The target is an Hpt domain-containing protein from Thiothrix.

Target sequence: MFTTLTEMLGKEAAQRFLTVAQTQLQQYQYDLQAGLQQQDWHTAAIIAHKLSATAHLYDSSTLPDLLALISSQNTEVLQQANFIDKLNQEFQQITSNIYLFIDDYP

Starting antibody Fv, with VH and VL each numbered sequentially: VH: QITLKESGPTLVKPTQTLTLTCTFSGFSLTTRGGSISWIRQPPGKALEWLALIFGNDPTINNPSLKSRLTVTKDTSKNQVVLTMTNMDPVDTATYYCARGIRSSGRHYWGQGTLVTVSS VL: DIQMTQSPSSLSTSVGDRVTITCRASQGIESYLAWYQQKPGKAPKLLIYEATSLQSGVASRFSGSGSGTDFTFTISSLQPEDVATYFCQQLYQVPFTFGQGTKLEIK

Structure prediction before any mutation:
Amino acid sequence: MFTTLTEMLGKEAAQRFLTVAQTQLQQYQYDLQAGLQQQDWHTAAIIAHKLSATAHLYDSSTLPDLLALISSQNTEVLQQANFIDKLNQEFQQITSNIYLFIDDYP
Amino acid sequence: QITLKESGPTLVKPTQTLTLTCTFSGFSLTTRGGSISWIRQPPGKALEWLALIFGNDPTINNPSLKSRLTVTKDTSKNQVVLTMTNMDPVDTATYYCARGIRSSGRHYWGQGTLVTVSS
Amino acid sequence: DIQMTQSPSSLSTSVGDRVTITCRASQGIESYLAWYQQKPGKAPKLLIYEATSLQSGVASRFSGSGSGTDFTFTISSLQPEDVATYFCQQLYQVPFTFGQGTKLEIK
């Protein structure tokens, strides 16, 4: 879990990085949900593009695909009833993995 | 020494709300490896993970229980509280609290408490 | 959800025998697997964490191996006090599911 970060930084530094990053991820989740609920596709796309730059660090094969749909403004998919639920489930899975990783000892 | 103990009612009627308290000592929720899990085991059946709580107040719940489950804490009393609404006979189980879930080298369980849901 | 399938469901063998229990995950879980021992009326006890690492204070006759989807738990020489139910748990993703357990008895 988080092997890219661990190989780059070592485990303790990866834990410190993710401690800071999880607060920022929570803000991204909140802002994306708000933009999508208000159908503010442009604002949501800007946020998704910003997060996409670091999404590969969070051990999720699904998050980059979800962010690409938002950043490209694929409104047909974004308006589906379950899209926001899928996005929130993925953020919850990433967040749970971060909490478990920072709680672990070498 | 690290200890955990579950306390609360042993008999609950269908539709009532269950409240269980985990009282622990020998660690703080805010230290590394200080997370608490709730787990249950119906008689003769597999264990089921219910929730995980950290000292910085994020709770991770089993999605299968949806909004029925709430976990709260009182760090000044070294207590974690499980609340489960709309109890049903299928919720009859021994309920455990346990310290850590991925924390290597230190994983402690309470003794468990049997909760029976019956008319 | 990741399903954890244990095999066998029960096992009866003699003191001194080698015991092998397997656990298969429905998808890759890397090495995020724990093995527990549970005696009747008692809470589970952690034996092996991260698939292969022996928990502090656990006897060296217990071991674990595997990664990905296929995991093995071994007791090198069964002792009378090892009569219990053994089970695995994946800790890769929520919900953190358990295997159904393996009852171990002595003939």

All structures and binding effects described here are computed predictions, and none has been measured.

## Candidate 1

What does VH G34R/VL Y32K do to the starting design?

Prediction: It scores far below the start, which remains the current lead. VH G34 originally grazes target D103, while VL Y32 rests against target M1 and hydrogen-bonds to its backbone. The candidate cannot be placed reliably. Crowding by arginine or loss of the tyrosine ring could each be responsible.

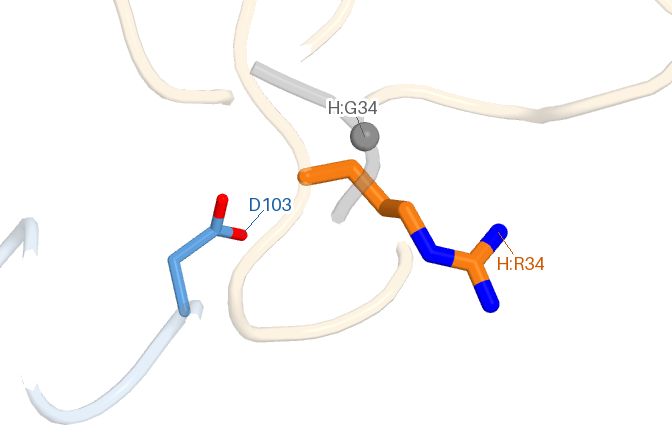
VH G34R overlaid on the earlier pose near target D103, with the old side chain in gray, the new one in orange and the target in blue. Only one of the repeated predictions is pictured each time, with dashes for its possible hydrogen bonds; only those that persist from model to model count as bonds in the text.

## Candidate 2

How does a larger ring in CDR-H2, VH F54W, fare?

Prediction: It ranks lower than the start. The phenylalanine lies against target Y99, L100 and D103, all on a helix. Tryptophan yields no dependable pose, which suggests that its double ring is too bulky for this spot.

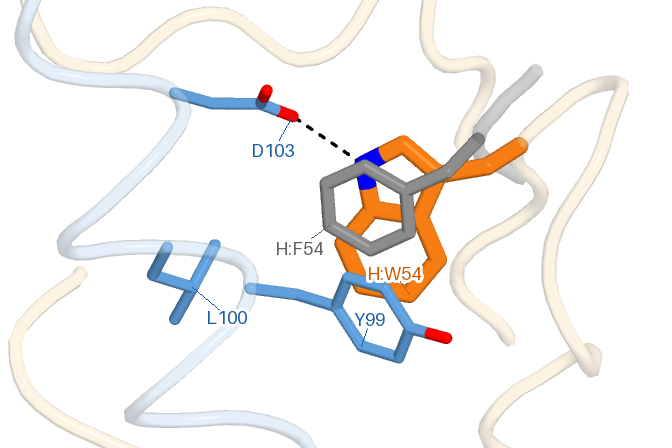
VH F54W beside target Y99, L100 and D103.

## Candidate 3

What if two side chains each gain a carbon, in VH S104T/VL V94I?

Prediction: The pair is a poorer predicted binder and is dropped. Both original residues hydrogen-bond through their backbones, VH S104 to target D104 and VL V94 to target Q93. Extra bulk might disturb these close approaches, but the new pose is uncertain and neither mutation is tested alone.

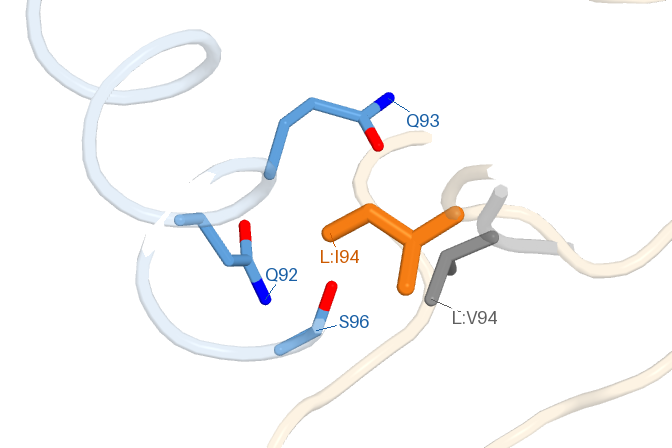
VL V94I with target Q92, Q93 and S96.

## Candidate 4

Where does VH G33S/I60D rank?

Prediction: It comes out far behind the start. The backbone of VH G33 hydrogen-bonds to target D103, and VH I60 leans on target S96. No convincing complex emerges after mutation. Serine may not fit where glycine does, or aspartate may bring a charge to a site suited to a nonpolar group.

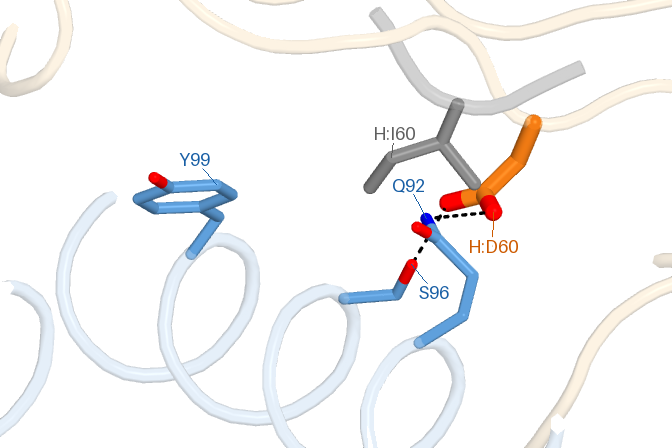
VH I60D near target Q92, S96 and Y99.

## Candidate 5

What happens in CDR-H2 with VH P58H?

Prediction: The candidate scores above the start and becomes the current lead. Proline only rests against target Y99, whereas histidine keeps that contact and adds a hydrogen bond to target S96. Nearby, VH N56 now touches target Y99 and hydrogen-bonds to it. A longer, polar ring appears to help the loop engage this face of the helix.

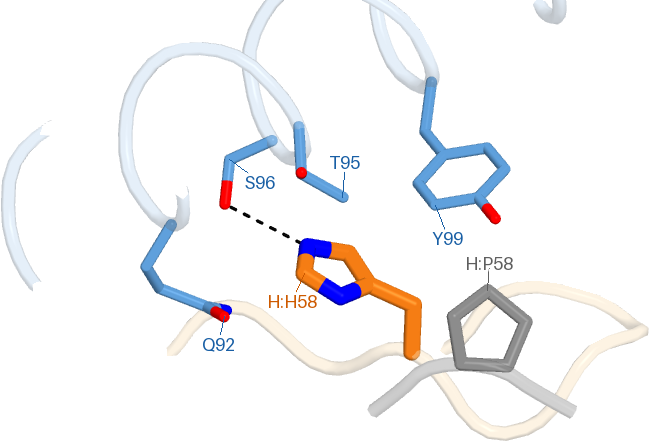
VH P58H facing target Q92, T95, S96 and Y99.

## Candidate 6

What is the effect of shortening a side chain with VH I60V?

Prediction: It is predicted to be beneficial, and it joins VH P58H in the current lead. Isoleucine contacts target S96 and L100, while valine only brushes S96.

Elsewhere, VH R102 gains a salt bridge to target D104, VH I101 meets target Y105, and VH R32 hydrogen-bonds to the backbone of target I102. In exchange, VH G33, S35 and F54 lose interactions with target D103. The smaller residue may let the antibody settle differently, with the benefit arising in other loops.

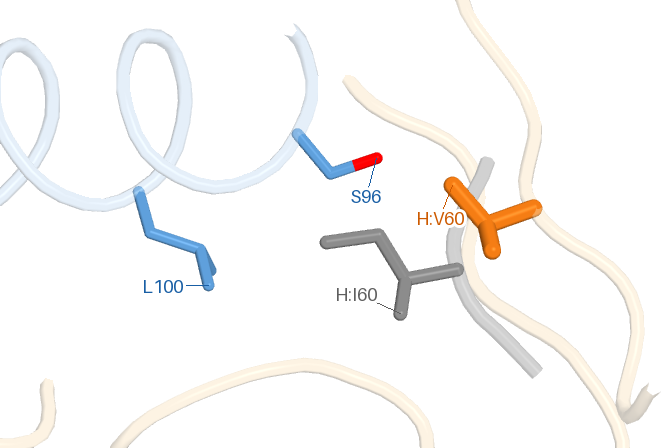
VH I60V next to target S96 and L100.

## Candidate 7

How does VH H58Y/R106D compare with the current lead?

Prediction: It ranks higher, and both mutations are carried forward. VH H58 lies against target T95 and Y99, and tyrosine extends this to S96. VH R106 touches target Y105 and hydrogen-bonds to the backbone of target P106, whereas aspartate makes no lasting contact.

VL Y32 gains a hydrogen bond to target D104, VH R32 loses one to that residue's backbone, and VH S104 leaves target P106. Broader coverage of the helix is a plausible benefit, but the two mutations' contributions cannot be separated.

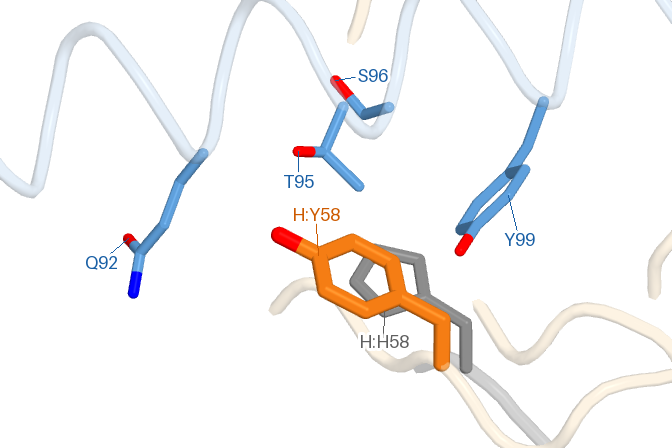
VH H58Y alongside target Q92, T95, S96 and Y99.

## Candidate 8

What follows from VH R32T in CDR-H1?

Prediction: This is a far poorer predicted binder, so arginine stays. VH R32 hydrogen-bonds to the backbone of target I102, lies along target Y105 and bonds to it through its own backbone. Threonine gives no trustworthy pose, perhaps because it lacks the reach to span these residues at the end of the helix.

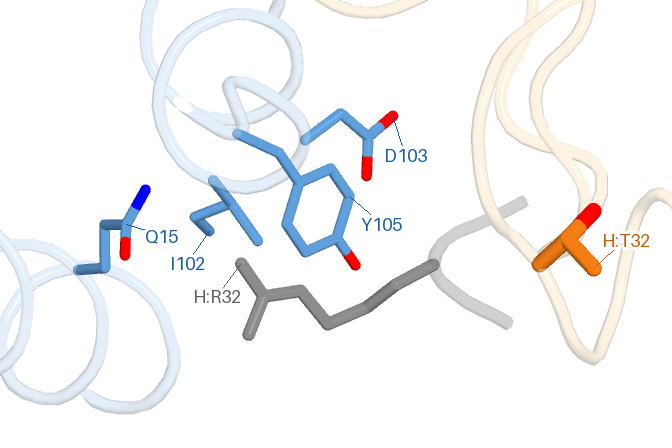
VH R32T overlaid on the earlier pose, with target Q15, I102, D103 and Y105.

## Candidate 9

What does VH G100M do in CDR-H3?

Prediction: It is predicted to be about neutral, and the current lead keeps glycine. Neither residue stays in contact with the target, which may explain why the added bulk matters little. VH R32 loses its hydrogen bond to the backbone of target I102 at no evident cost.

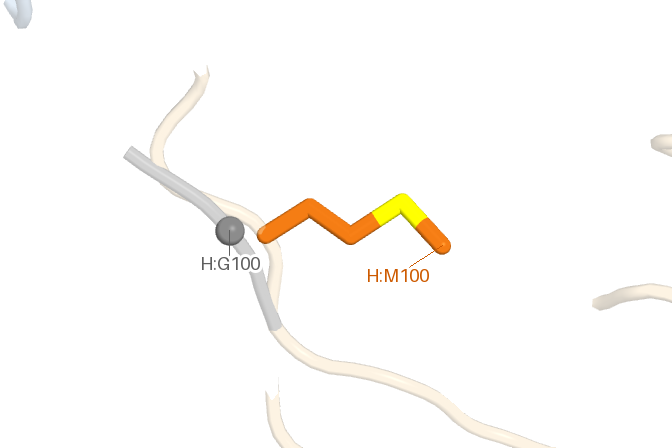
VH G100M, with no target residue close enough to be drawn.

## Candidate 10

How does an aromatic residue in CDR-H3, VH S104F, perform?

Prediction: It scores far below the current lead. Serine just grazes target Y105, while phenylalanine presses against target D104, Y105 and P106, and VH I101 also reaches target D104. However, target D104 loses its salt bridge to VH R102 and its hydrogen bond to VL Y32, and target Y99 loses its bond to VH N56. The added packing seems a poor trade, plausibly because it gives an acidic residue nonpolar neighbours in place of polar partners.

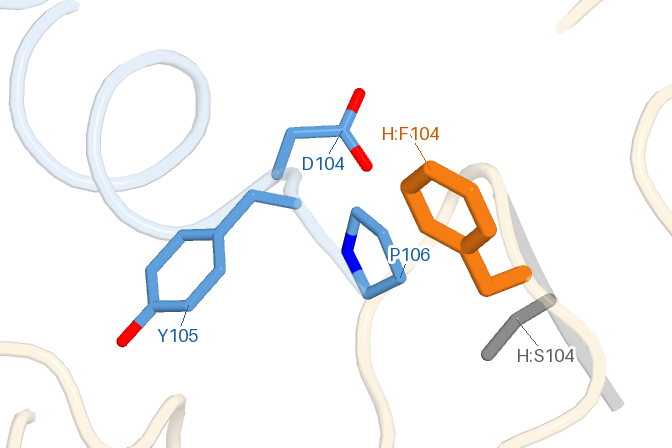
VH S104F against target D104, Y105 and P106.

## Candidate 11

What if a small polar residue replaces a ring, in VH F54T?

Prediction: The candidate ranks much lower and is set aside. Phenylalanine covers target S96, Y99 and L100, but threonine only skims target Y99 and D103. VH Y58 gains a hydrogen bond to target S96, yet those from VH N56 to target Y99 and VL Y32 to target D104 disappear. VL E30 also ends up near the like charge of target D59. Losing the ring's hydrophobic surface probably unsettles the wider interface.

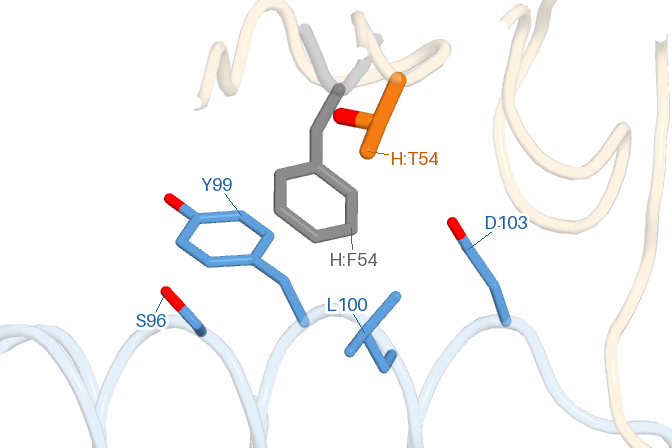
VH F54T among target S96, Y99, L100 and D103.

## Candidate 12

What comes of VH F54D/I101V?

Prediction: It is predicted to be strongly deleterious, and neither mutation is kept. The pose shifts, with aspartate making only glancing contact with target Q22 and Y99, and VH residue 101 moving from target Y105 to D104. VH S35 and L52 take over target Y99 from VH N56, VH Y58 meets target Q22, and VH R32 loses its bond to target I102. The result fits a need for phenylalanine against the helix, although the valine may contribute.

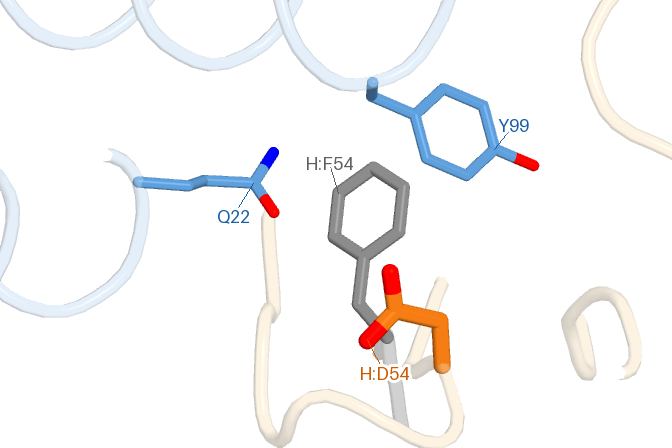
VH F54D near target Q22 and Y99, with the old binder overlaid on the new pose.

## Candidate 13

Where does VL E30Y in CDR-L1 stand?

Prediction: It comes out far behind in the prediction, and glutamate is retained. VL E30 hydrogen-bonds to the backbone of target M1, while the tyrosine candidate has no well-defined pose. A carboxylate may suit the positive amino terminus of the modelled chain better than a bulky neutral ring does.

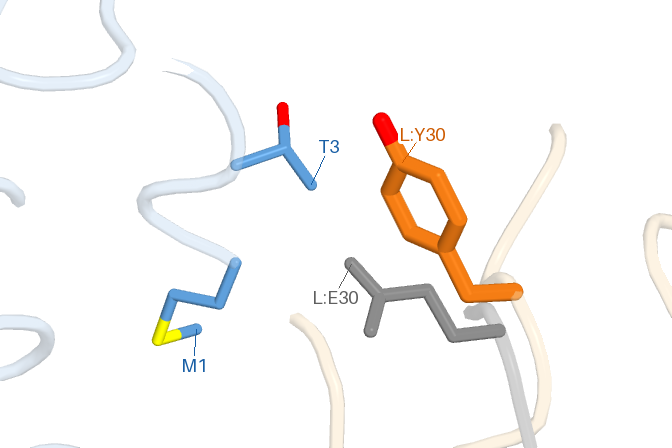
VL E30Y overlaid on the earlier pose, beside target M1 and T3.

## Candidate 14

How does the pair VH R32K/N56R score?

Prediction: It falls far below the current lead. Before mutation, VH R32 engages target I102 and Y105, and VH N56 touches and hydrogen-bonds to target Y99. The new arrangement is too uncertain to interpret. Lysine keeps the charge but lacks arginine's flat hydrogen-bonding group, and arginine is much larger than asparagine, so either change could matter.

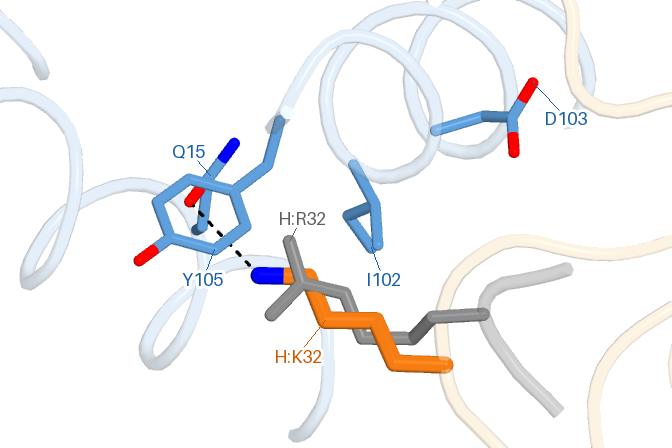
VH R32K with target Q15, I102, D103 and Y105.

## Candidate 15

What does a long, charged side chain do in VH Y58R?

Prediction: It makes a poorer predicted binder, so tyrosine stays. Tyrosine spreads across target T95, S96 and Y99. Arginine contacts only Y99 and hydrogen-bonds to it, while VH N56 loses its own bond to that residue. The candidate seems to swap one hydrogen bond for another while covering less of the helix.

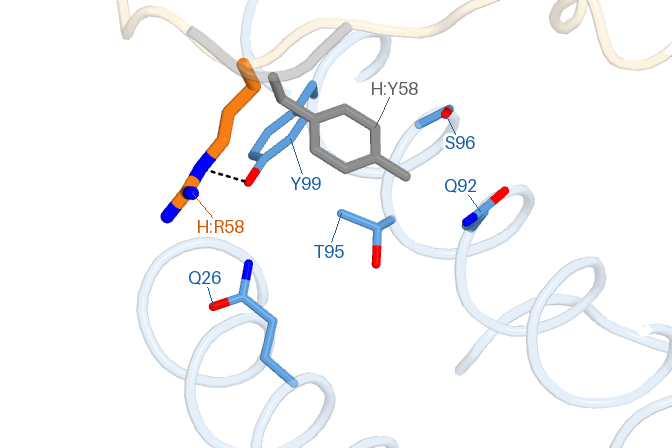
VH Y58R near target Q26, Q92, T95, S96 and Y99.

## Candidate 16

What is the outcome of VH Y58T/I101H?

Prediction: The pair ranks far lower than the current lead. It removes both the ring lying on target T95, S96 and Y99 and the isoleucine touching target Y105, and no reliable complex results. Threonine may be too short to cover the helix, though histidine could share the blame.

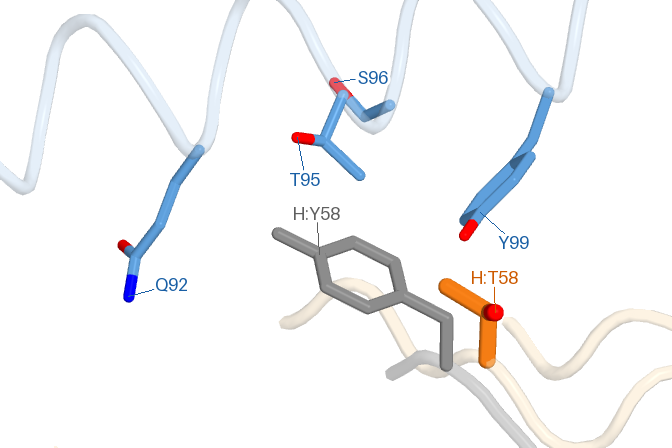
VH Y58T overlaid on the earlier pose, with target Q92, T95, S96 and Y99.

## Candidate 17

How does CDR-H3 respond to VH R102Y?

Prediction: The mutation is predicted to be highly deleterious and is not adopted. Arginine lies against target M1, L100 and D104 and forms a salt bridge with D104. Tyrosine leaves the antibody's placement unresolved. A ring could supply packing but cannot pair charges, which is a likely reason for the drop.

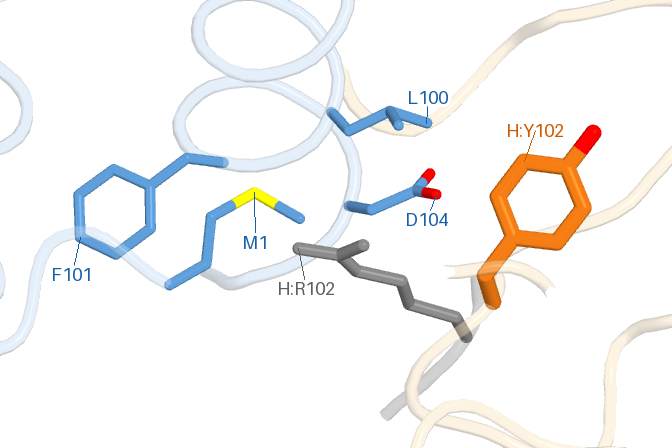
VH R102Y among target M1, L100, F101 and D104.

## Candidate 18

What about a compact hydrophobic residue, VH Y58V?

Prediction: It scores far below the current lead, which is unchanged. With valine replacing the tyrosine on target T95, S96 and Y99, no credible pose is found. Hydrophobic character alone appears insufficient, and the milder loss with arginine suggests that reach matters here.

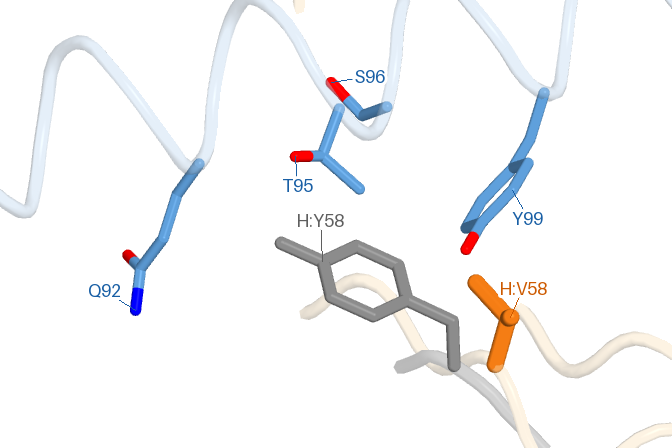
VH Y58V overlaid on the earlier pose, facing target Q92, T95, S96 and Y99.

## The final design

The overall best is candidate 7, which differs from the start by VH P58Y/I60V/R106D. It is a far better predicted binder than the start, and its interface is modelled with confidence.

Final sequence: VH: QITLKESGPTLVKPTQTLTLTCTFSGFSLTTRGGSISWIRQPPGKALEWLALIFGNDYTVNNPSLKSRLTVTKDTSKNQVVLTMTNMDPVDTATYYCARGIRSSGDHYWGQGTLVTVSS VL: DIQMTQSPSSLSTSVGDRVTITCRASQGIESYLAWYQQKPGKAPKLLIYEATSLQSGVASRFSGSGSGTDFTFTISSLQPEDVATYFCQQLYQVPFTFGQGTKLEIK

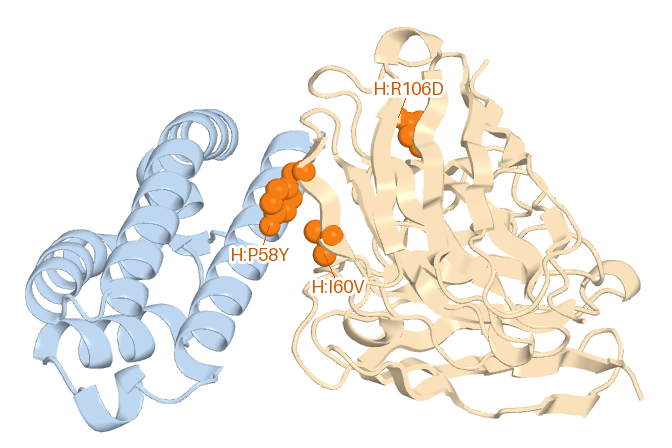
The whole final complex, with the target in pale blue, the binder in pale orange and the side chains that differ from the start as orange spheres.

## What does this target want from a binder?

Along the target helix bearing T95, S96, Y99 and L100, the predictions favor aromatic rings of a particular size. Phenylalanine is preferred at VH 54 over both larger and smaller residues, and tyrosine at VH 58 over arginine and especially valine. VH N56 adds a hydrogen bond to target Y99, and VL F96 rests on target L100. At VH 60, valine is favored over isoleucine despite touching less.

Beyond the helix, the predictions favor polar partners for target D104: a salt bridge from VH R102 and hydrogen bonds from VH S103 and VL Y32. Target Y105 is flanked by VH I101 and the long side chain of VH R32. Target M1 is held by the acidic VL E30 and the ring of VL Y92.

The predictions argue against replacing VH R32, VH R102 or VL E30, shrinking the CDR-H2 rings, or placing a bulky residue at VH 104, where extra packing comes at the expense of the polar contacts around target D104.